Researcher: The target is a ricin B lectin domain-containing protein from Nocardia, possibly just one domain, with this sequence: MIVSAVAGTVVGAAPAQAEFAYWLMYNRGNGQCMTIENDPHNAVGGTARFAPCNANDRRQWWLRATTGPDTIAFSTHDLTRGKHQCIENAAGGWGLAFLGDCDSGNYKQNFTLEYVFFPDGKASTVYKAALDTRRLSVPSAAGTSYVTIRDGFANEDARMQWDQLPTP

The starting design is an 84-residue minibinder: LKGVDRSKFTDEELVILELIDDAENYLAPGGKGLSEKQHKISYRLLKDSLEKAKKSKNFSDEIIETMKNLLKEMKKDGKKRFGQ

This is the structural model for those sequences.
């Protein structure tokens, strides 16, 4: 069952009820969650990283914002930078998942969804970068800190499979 | 990284090899797709990776020299494209 991302409809947000559905983005390949950079010396934060999942850490809170009929973007909870950041694919073969100011007109922030279904009835999601062949991934199960947008894994590799875990 | 035997590298070291490949692809004809911000981040990550690679017995002197040359070319590119 797909849990739809709530598009950030922000017209006149109600004071007490302007809640969006934020999720932890759990990677089945390394058992960790996508986060913005946690090291304050690197906190300029140009890429998404991994950390042990912590639903109380708002740096791990992501909105899957609808950007088109078949596309979403990953938007951060509001950050100290004053603007929501979105996962962004760079052209030219660089395989890092960069962060940029969210921009609905920037297709490099768009992903399509592919679903993987398991015998136990559960499902996981593969996120393919728009107009690209590469997928949101982790290159190593051994706890690499980098989220990547890459190919080169076997089909059905858990390193490209993501689950949404609830936030409080 | 022609001819490099990847079977000896740890998973973290394999990520370094992927960053080297990324830098090579960026510097190749048709590859200049990074924004100025992305370029700064990528340069720093490759530079940090070089320092890690110097501490590892798995990275030959040839690989280390390749990384140094890539960093030099990326720095020159940053000056040319972004006035850094």
């Amino acid at each position: 069952m797909i849990v739809s991302a709530v598009a950030g409809t922000v017209v006149g947000a109600a004071p007490a009820q302007a809640e969006f559905a934020y999720w932890l983005m759990y990677n089945r390949g390394n058992g960790q969650c996508m986060t913005i950079e946690n090291d304050p010396h690197n906190a300029v934060g140009g890429t998404a990283r991994f950390a042990p999942c912590n639903a109380n850490d708002r740096r791990q809170w992501w909105l899957r914002a609808t950007t088109g009929p078949d596309t979403i973007a990953f938007s951060t909870h509001d950050l100290t930078r004053g603007k929501h950041q979105c996962i962004e694919n760079a052209a030219g073969g660089w395989g890092l998942a960069f962060l940029g100011d969210c921009d609905s007109g920037n297709y490099k922030q768009n992903f399509t969804l592919e679903y993987v279904f398991f015998p136990d009835g559960k499902a996981s999601t593969v996120y393919k970068a728009a107009l690209d062949t590469r997928r949101l991934s982790v290159p190593s199960a051994a706890g690499t800190s980098y989220v990547t947008i890459r190919d080169g894994f076997a089909n059905e590799d858990a390193r490209m499979q993501w689950d949404q875990l609830p936030t409080p | 990284l022609k001819g490099v035997d990847r079977s000896k590298f740890t998973d973290e070291e394999l990520v370094i090899l992927e960053l080297i490949d990324d830098a090579e692809n960026y510097l190749a004809p048709g590859g200049k797709g990074l924004s100025e911000k992305q370029h700064k981040i990528s340069y720093r990550l490759l530079k940090d990776s070089l320092e890690k690679a110097k501490k590892s017995k798995n990275f030959s002197d040839e690989i280390i020299e390749t990384m140094k040359n890539l960093l030099k070319e990326m720095k020159k590119d940053g000056k040319k494209r972004f006035g850094q």

Where does it sit?

Modeller: Its first two helices lie across target strands and loops around W94, L96 and F98, with Y146, R150 and E88 also in contact. All structures and outcomes here are computed, and each verdict rests on a predicted interface score rather than an experiment.

Researcher: With that design as the baseline, what do the binder substitutions E18Q and S42W do?

Modeller: Predicted affinity is far lower. In helix 1, E18 forms a salt bridge with target R150, and in helix 2, S42 hydrogen-bonds to target W94. Lost charge or added bulk could be responsible, but the candidate has no reliable pose to inspect.

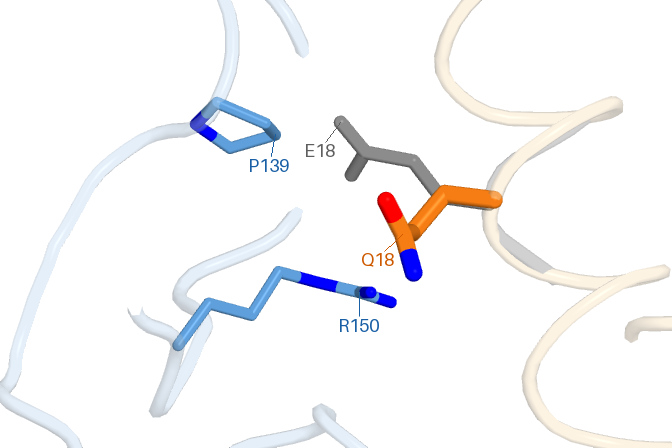
E18Q laid onto the baseline pose near target P139 and R150, with the old side chain gray, the new one orange and target residues blue. These views use one predicted model apiece and draw its polar contacts as dashes; a bond that most other predictions lack is treated as absent in the text.

Researcher: What about E18F alone?

Modeller: It is a poorer predicted binder. The ring lies against target G95, L96, P139 and T148, but that packing apparently cannot replace the salt bridge to R150.

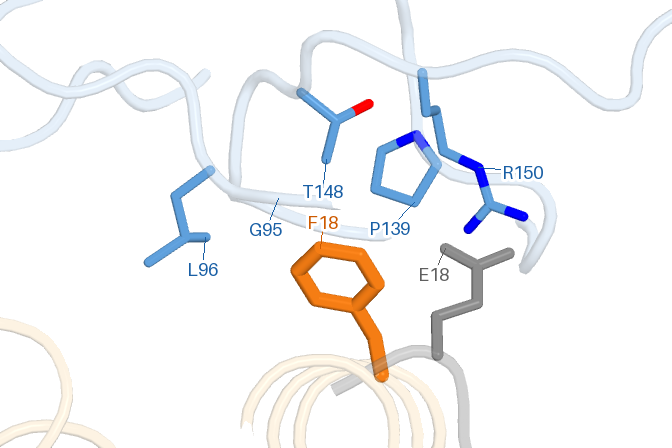
E18F with target G95, L96, P139, T148 and R150.

Researcher: And I41V with S42N?

Modeller: The modelled interaction gets much weaker. In the baseline, I41 rests on target G46 and F98, and S42 meets W94. One side chain shrinks and the other grows, and with the pose uncertain, neither can be singled out.

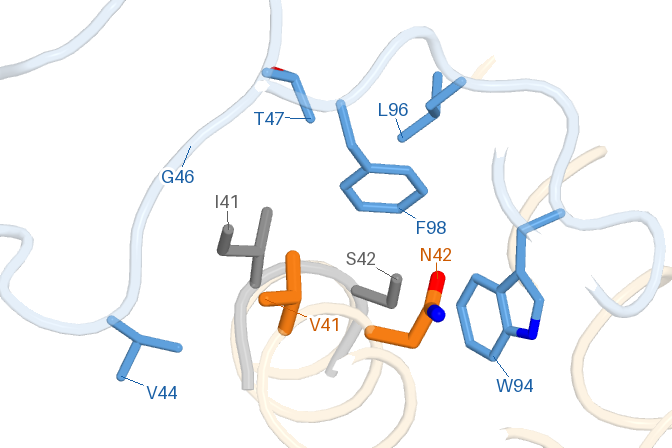
I41V and S42N with target G46, W94, L96 and F98.

Researcher: How does R44L fare in helix 2?

Modeller: Predicted affinity is essentially unchanged, so the baseline stays. Arginine's hydrogen bond to target N42 goes, and leucine only grazes target H41. That bond seems dispensable.

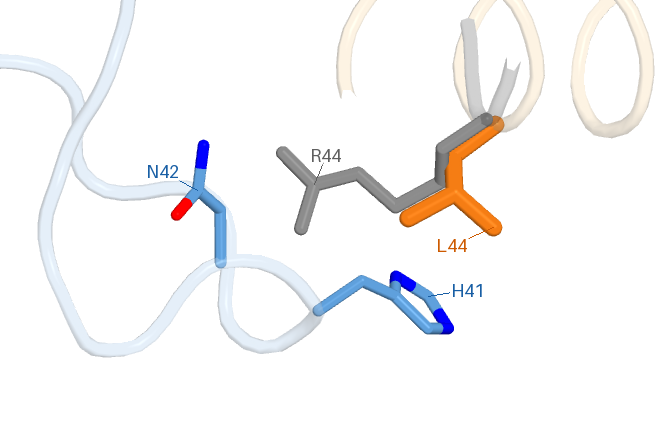
R44L with target H41 and N42.

Researcher: Take N25Y and Y26F in helix 1.

Modeller: This candidate is far inferior by the score. Originally N25 brushes target G92 and G93, while Y26 packs against W94. The pair adds a bulky ring at one position and removes a hydroxyl at the other, but no dependable pose shows which matters.

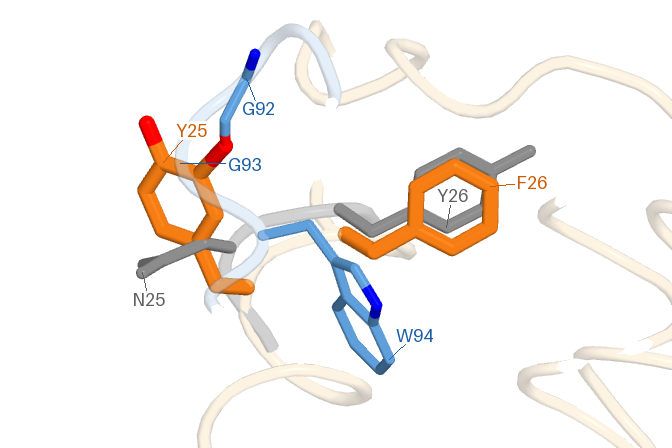
N25Y and Y26F with target G92, G93 and W94.

Researcher: What does V15D do, earlier in that helix?

Modeller: Predicted affinity is higher, and this becomes the baseline. Valine simply packs against target T144 and Y146. Aspartate keeps those contacts and adds hydrogen bonds to T144 and to the side chain and backbone of S145. A short carboxylate appears well matched to this polar loop.

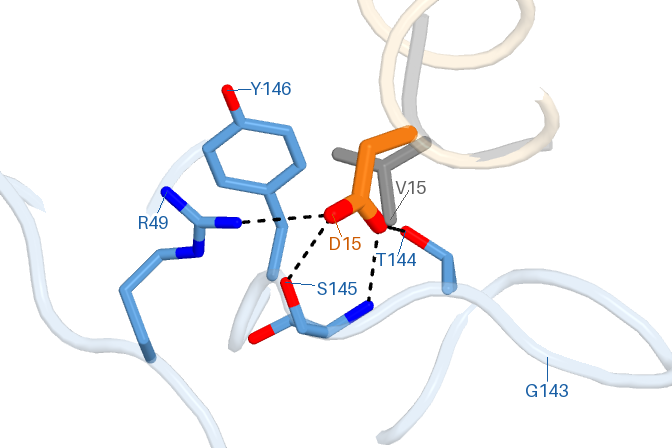
V15D with target R49, T144, S145 and Y146.

Researcher: And L45R in helix 2?

Modeller: The modelled interaction gets weaker. Leucine lightly touches target T47, L96 and Y146, whereas arginine packs more fully on the last two. The contacts don't explain the loss, though an unpaired charge beside nonpolar groups may be costly.

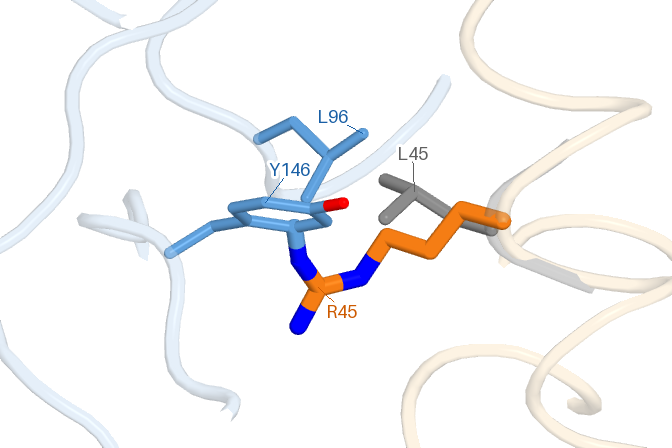
L45R with target L96 and Y146.

Researcher: What happens with S42D?

Modeller: It makes a much poorer predicted binder, with no trustworthy pose. Serine sits against target W94. Since tryptophan and asparagine here also accompany large losses, I infer that the position has little room for a larger side chain.

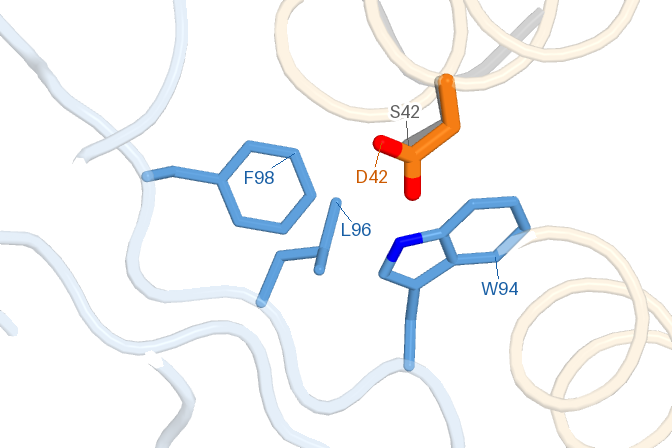
S42D laid onto the baseline pose near target W94, L96 and F98.

Researcher: How about E18A with L34S?

Modeller: Predicted affinity is lower. Alanine gives up the salt bridge to target R150. In the binder's loop, serine loses leucine's packing on target W94 and F98 and merely skims A91. Either loss could account for the result.

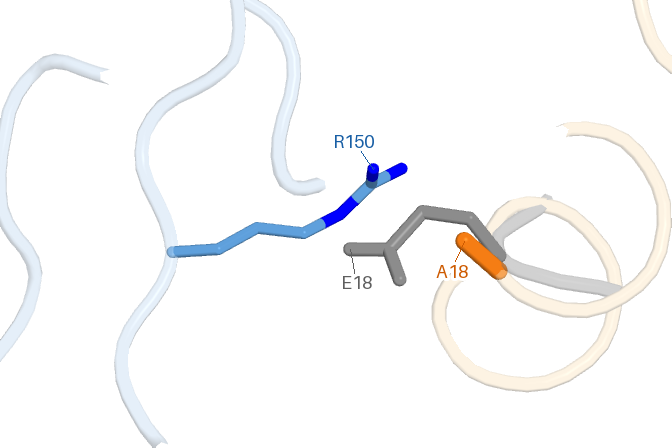
E18A with target R150.

Researcher: And D15Y with I41N?

Modeller: By the score it is far inferior, and its placement is uncertain. Tyrosine replaces the carboxylate bonded to target T144 and S145. Asparagine puts a polar group where isoleucine covers target G45, G46 and F98. Both are plausible liabilities.

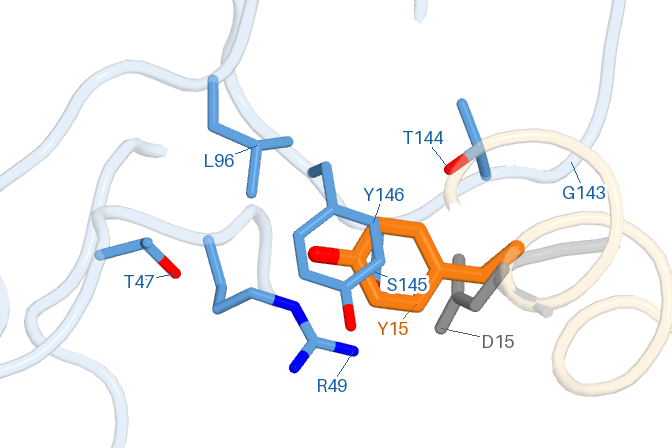
D15Y laid onto the baseline pose near target T144, S145 and Y146.

Researcher: What do L14I and D15E give?

Modeller: A much weaker modelled interaction. Position 14 loses its faint contact with target A142 and G143. Glutamate leaves T144 and S145, instead meeting target P139 and the backbone of S140 and A141. Length may matter as well as charge, though the substitutions aren't separated.

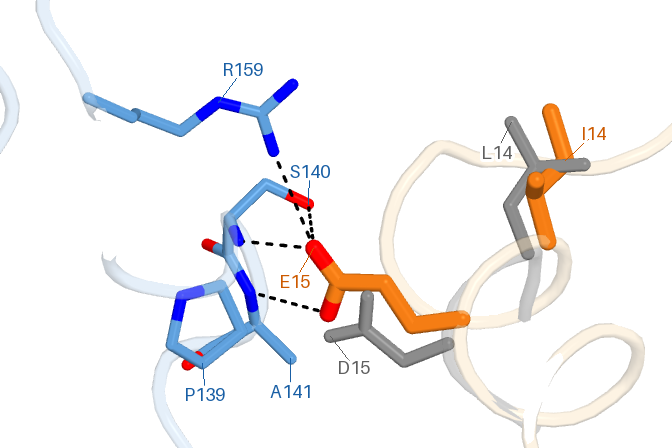
D15E and L14I with target P139, S140 and A141.

Researcher: What about Q38H and R44P in helix 2?

Modeller: The pair is inferior by the score. Histidine preserves glutamine's hydrogen bond to target E88 and its packing on A90 and F98. Proline loses contact with target H41 and may distort the helix. Binder A23 also slips off W94, and L34 off F98, though the cause is unresolved.

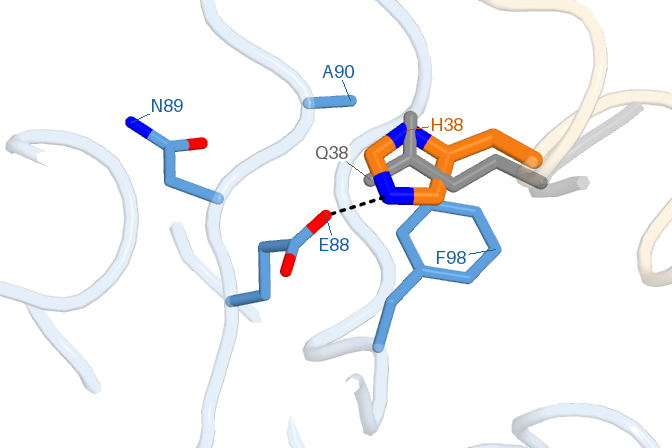
Q38H with target E88, N89, A90 and F98.

Researcher: And L19V in helix 1?

Modeller: Predicted affinity is lower. Leucine reaches target L96 and Y146, while the shorter valine only brushes R150. Binder D15 also loses its hydrogen bonds to S145, suggesting that leucine helps seat this end of the helix.

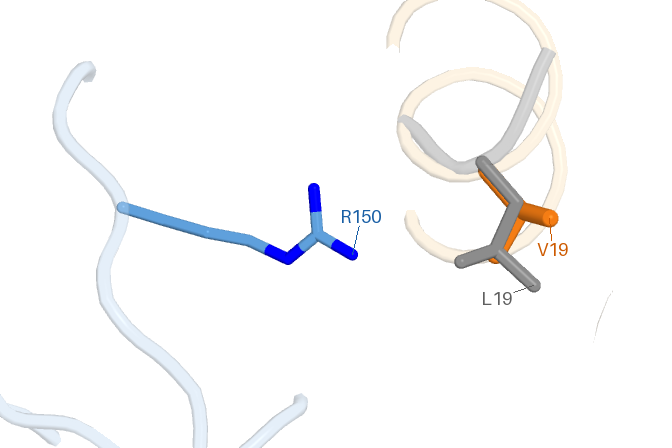
L19V with target R150.

Researcher: How do P29A and K37R fare?

Modeller: They give a better predicted binder, and both enter the baseline. Alanine in helix 1 just reaches target G92, where proline has no lasting contact. In helix 2, lysine's glancing contacts give way to arginine's hydrogen bonds with target Q85 and the V44 backbone, plus a salt bridge to D101. That network is an appealing explanation, but removing a helical proline could also help.

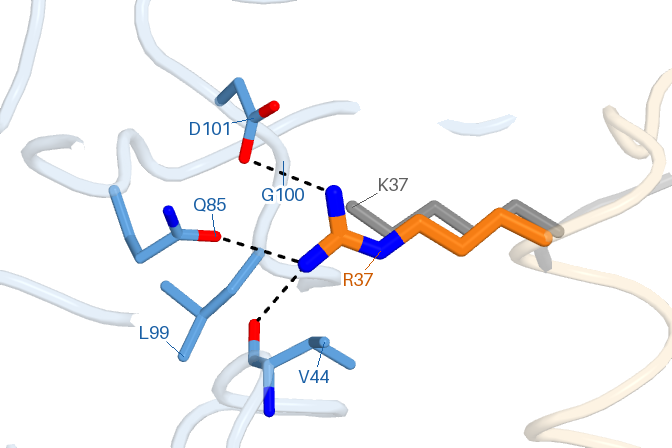
K37R with target V44, Q85, L99, G100 and D101.

Researcher: What about D15N with I20L?

Modeller: The modelled interaction weakens. In this baseline, D15 has a salt bridge to target R49 as well as its S145 hydrogen bonds. Asparagine loses these, keeping only the packing on T144 and Y146. Position 20 has no stable target contact either way, so the missing charge is the likelier cause, though unproven.

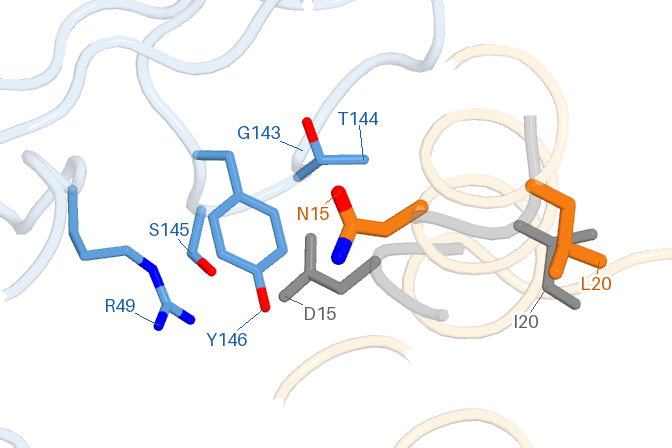
D15N and I20L with target R49, T144, S145 and Y146.

Researcher: And Y26W with R44L?

Modeller: This candidate is superior by the score and becomes the baseline. Tryptophan, like tyrosine, packs against target W94, but offers a broader ring. Leucine rests on target H41, where arginine by now has no persistent contact. Binder A29 also settles against G92, and R37 against G100. R44L alone makes little difference on the starting design, which hints at Y26W, but the background has changed.

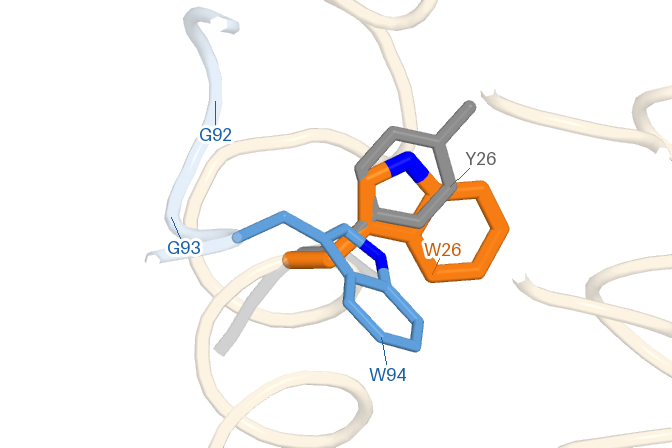
Y26W with target G92, G93 and W94.

Researcher: What do S35D and L46I do?

Modeller: Predicted affinity is lower. Serine in the binder's loop has no regular target contact, while aspartate brings a negative charge near target E88, which may repel it. Isoleucine in helix 2 gains only a light touch on W94. Binder R37 also loses its bond to Q85, and M74 its packing on W94. Neither substitution is isolated.

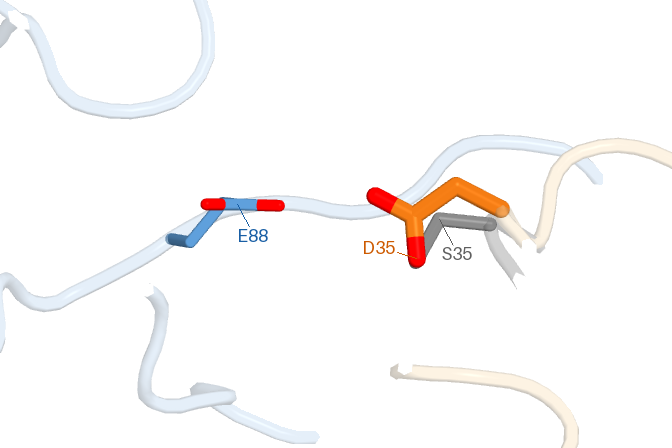
S35D with target E88.

Researcher: And S35D with L45V?

Modeller: That is a far poorer predicted binder. Here aspartate makes no sustained target contact, and valine packs against target L96 and Y146, which leucine only grazes. Meanwhile, binder D15 loses its salt bridge to R49 and its bond to the S145 backbone. A shifted pose may be responsible, but the local contacts don't explain so large a drop.

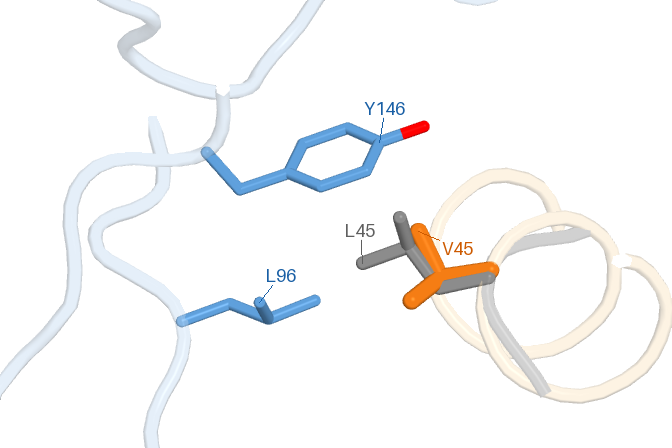
L45V with target L96 and Y146.

Researcher: Which design comes out best overall?

Modeller: The one carrying V15D, Y26W, P29A, K37R and R44L. Its predicted affinity is far higher than the starting design's, and its interface is modelled with confidence. Its sequence is: LKGVDRSKFTDEELDILELIDDAENWLAAGGKGLSERQHKISYLLLKDSLEKAKKSKNFSDEIIETMKNLLKEMKKDGKKRFGQ

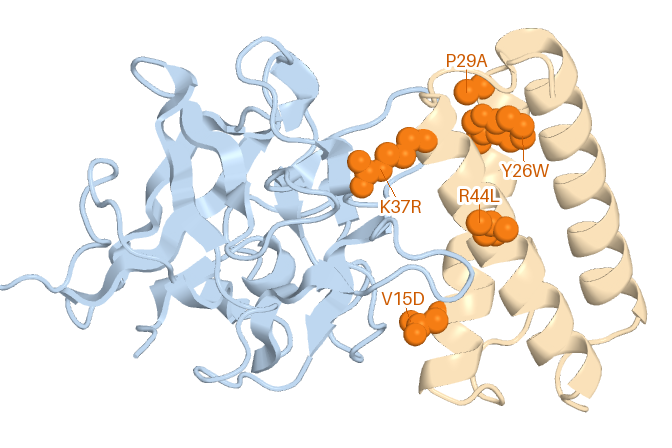
The final complex, with the target pale blue, the binder pale orange and side chains that differ from the start as orange spheres.

Researcher: So what does this target want from a binder?

Modeller: The predictions favor a largely nonpolar center. Binder W26, A23, L34, M74 and a small S42 surround target W94, with D22 alongside, bonding to the G95 backbone. Binder L19 reaches target L96 and Y146, and I41 covers G46.

Around that center, they favor well-placed polar groups: a short acid at 15 for target R49 and S145, glutamate at 18 for R150, and glutamine at 38 for E88. Arginine at 37, facing target Q85 and D101, is favored together with alanine at 29. Position 44 tolerates leucine.

They disfavor aspartate at 42, shortening L19, arginine at 45 and trading E18's salt bridge for aromatic packing. Paired substitutions also caution, less conclusively, against other replacements for S42, altering D15, making 34 or 41 polar, proline at 44 and an acid at 35.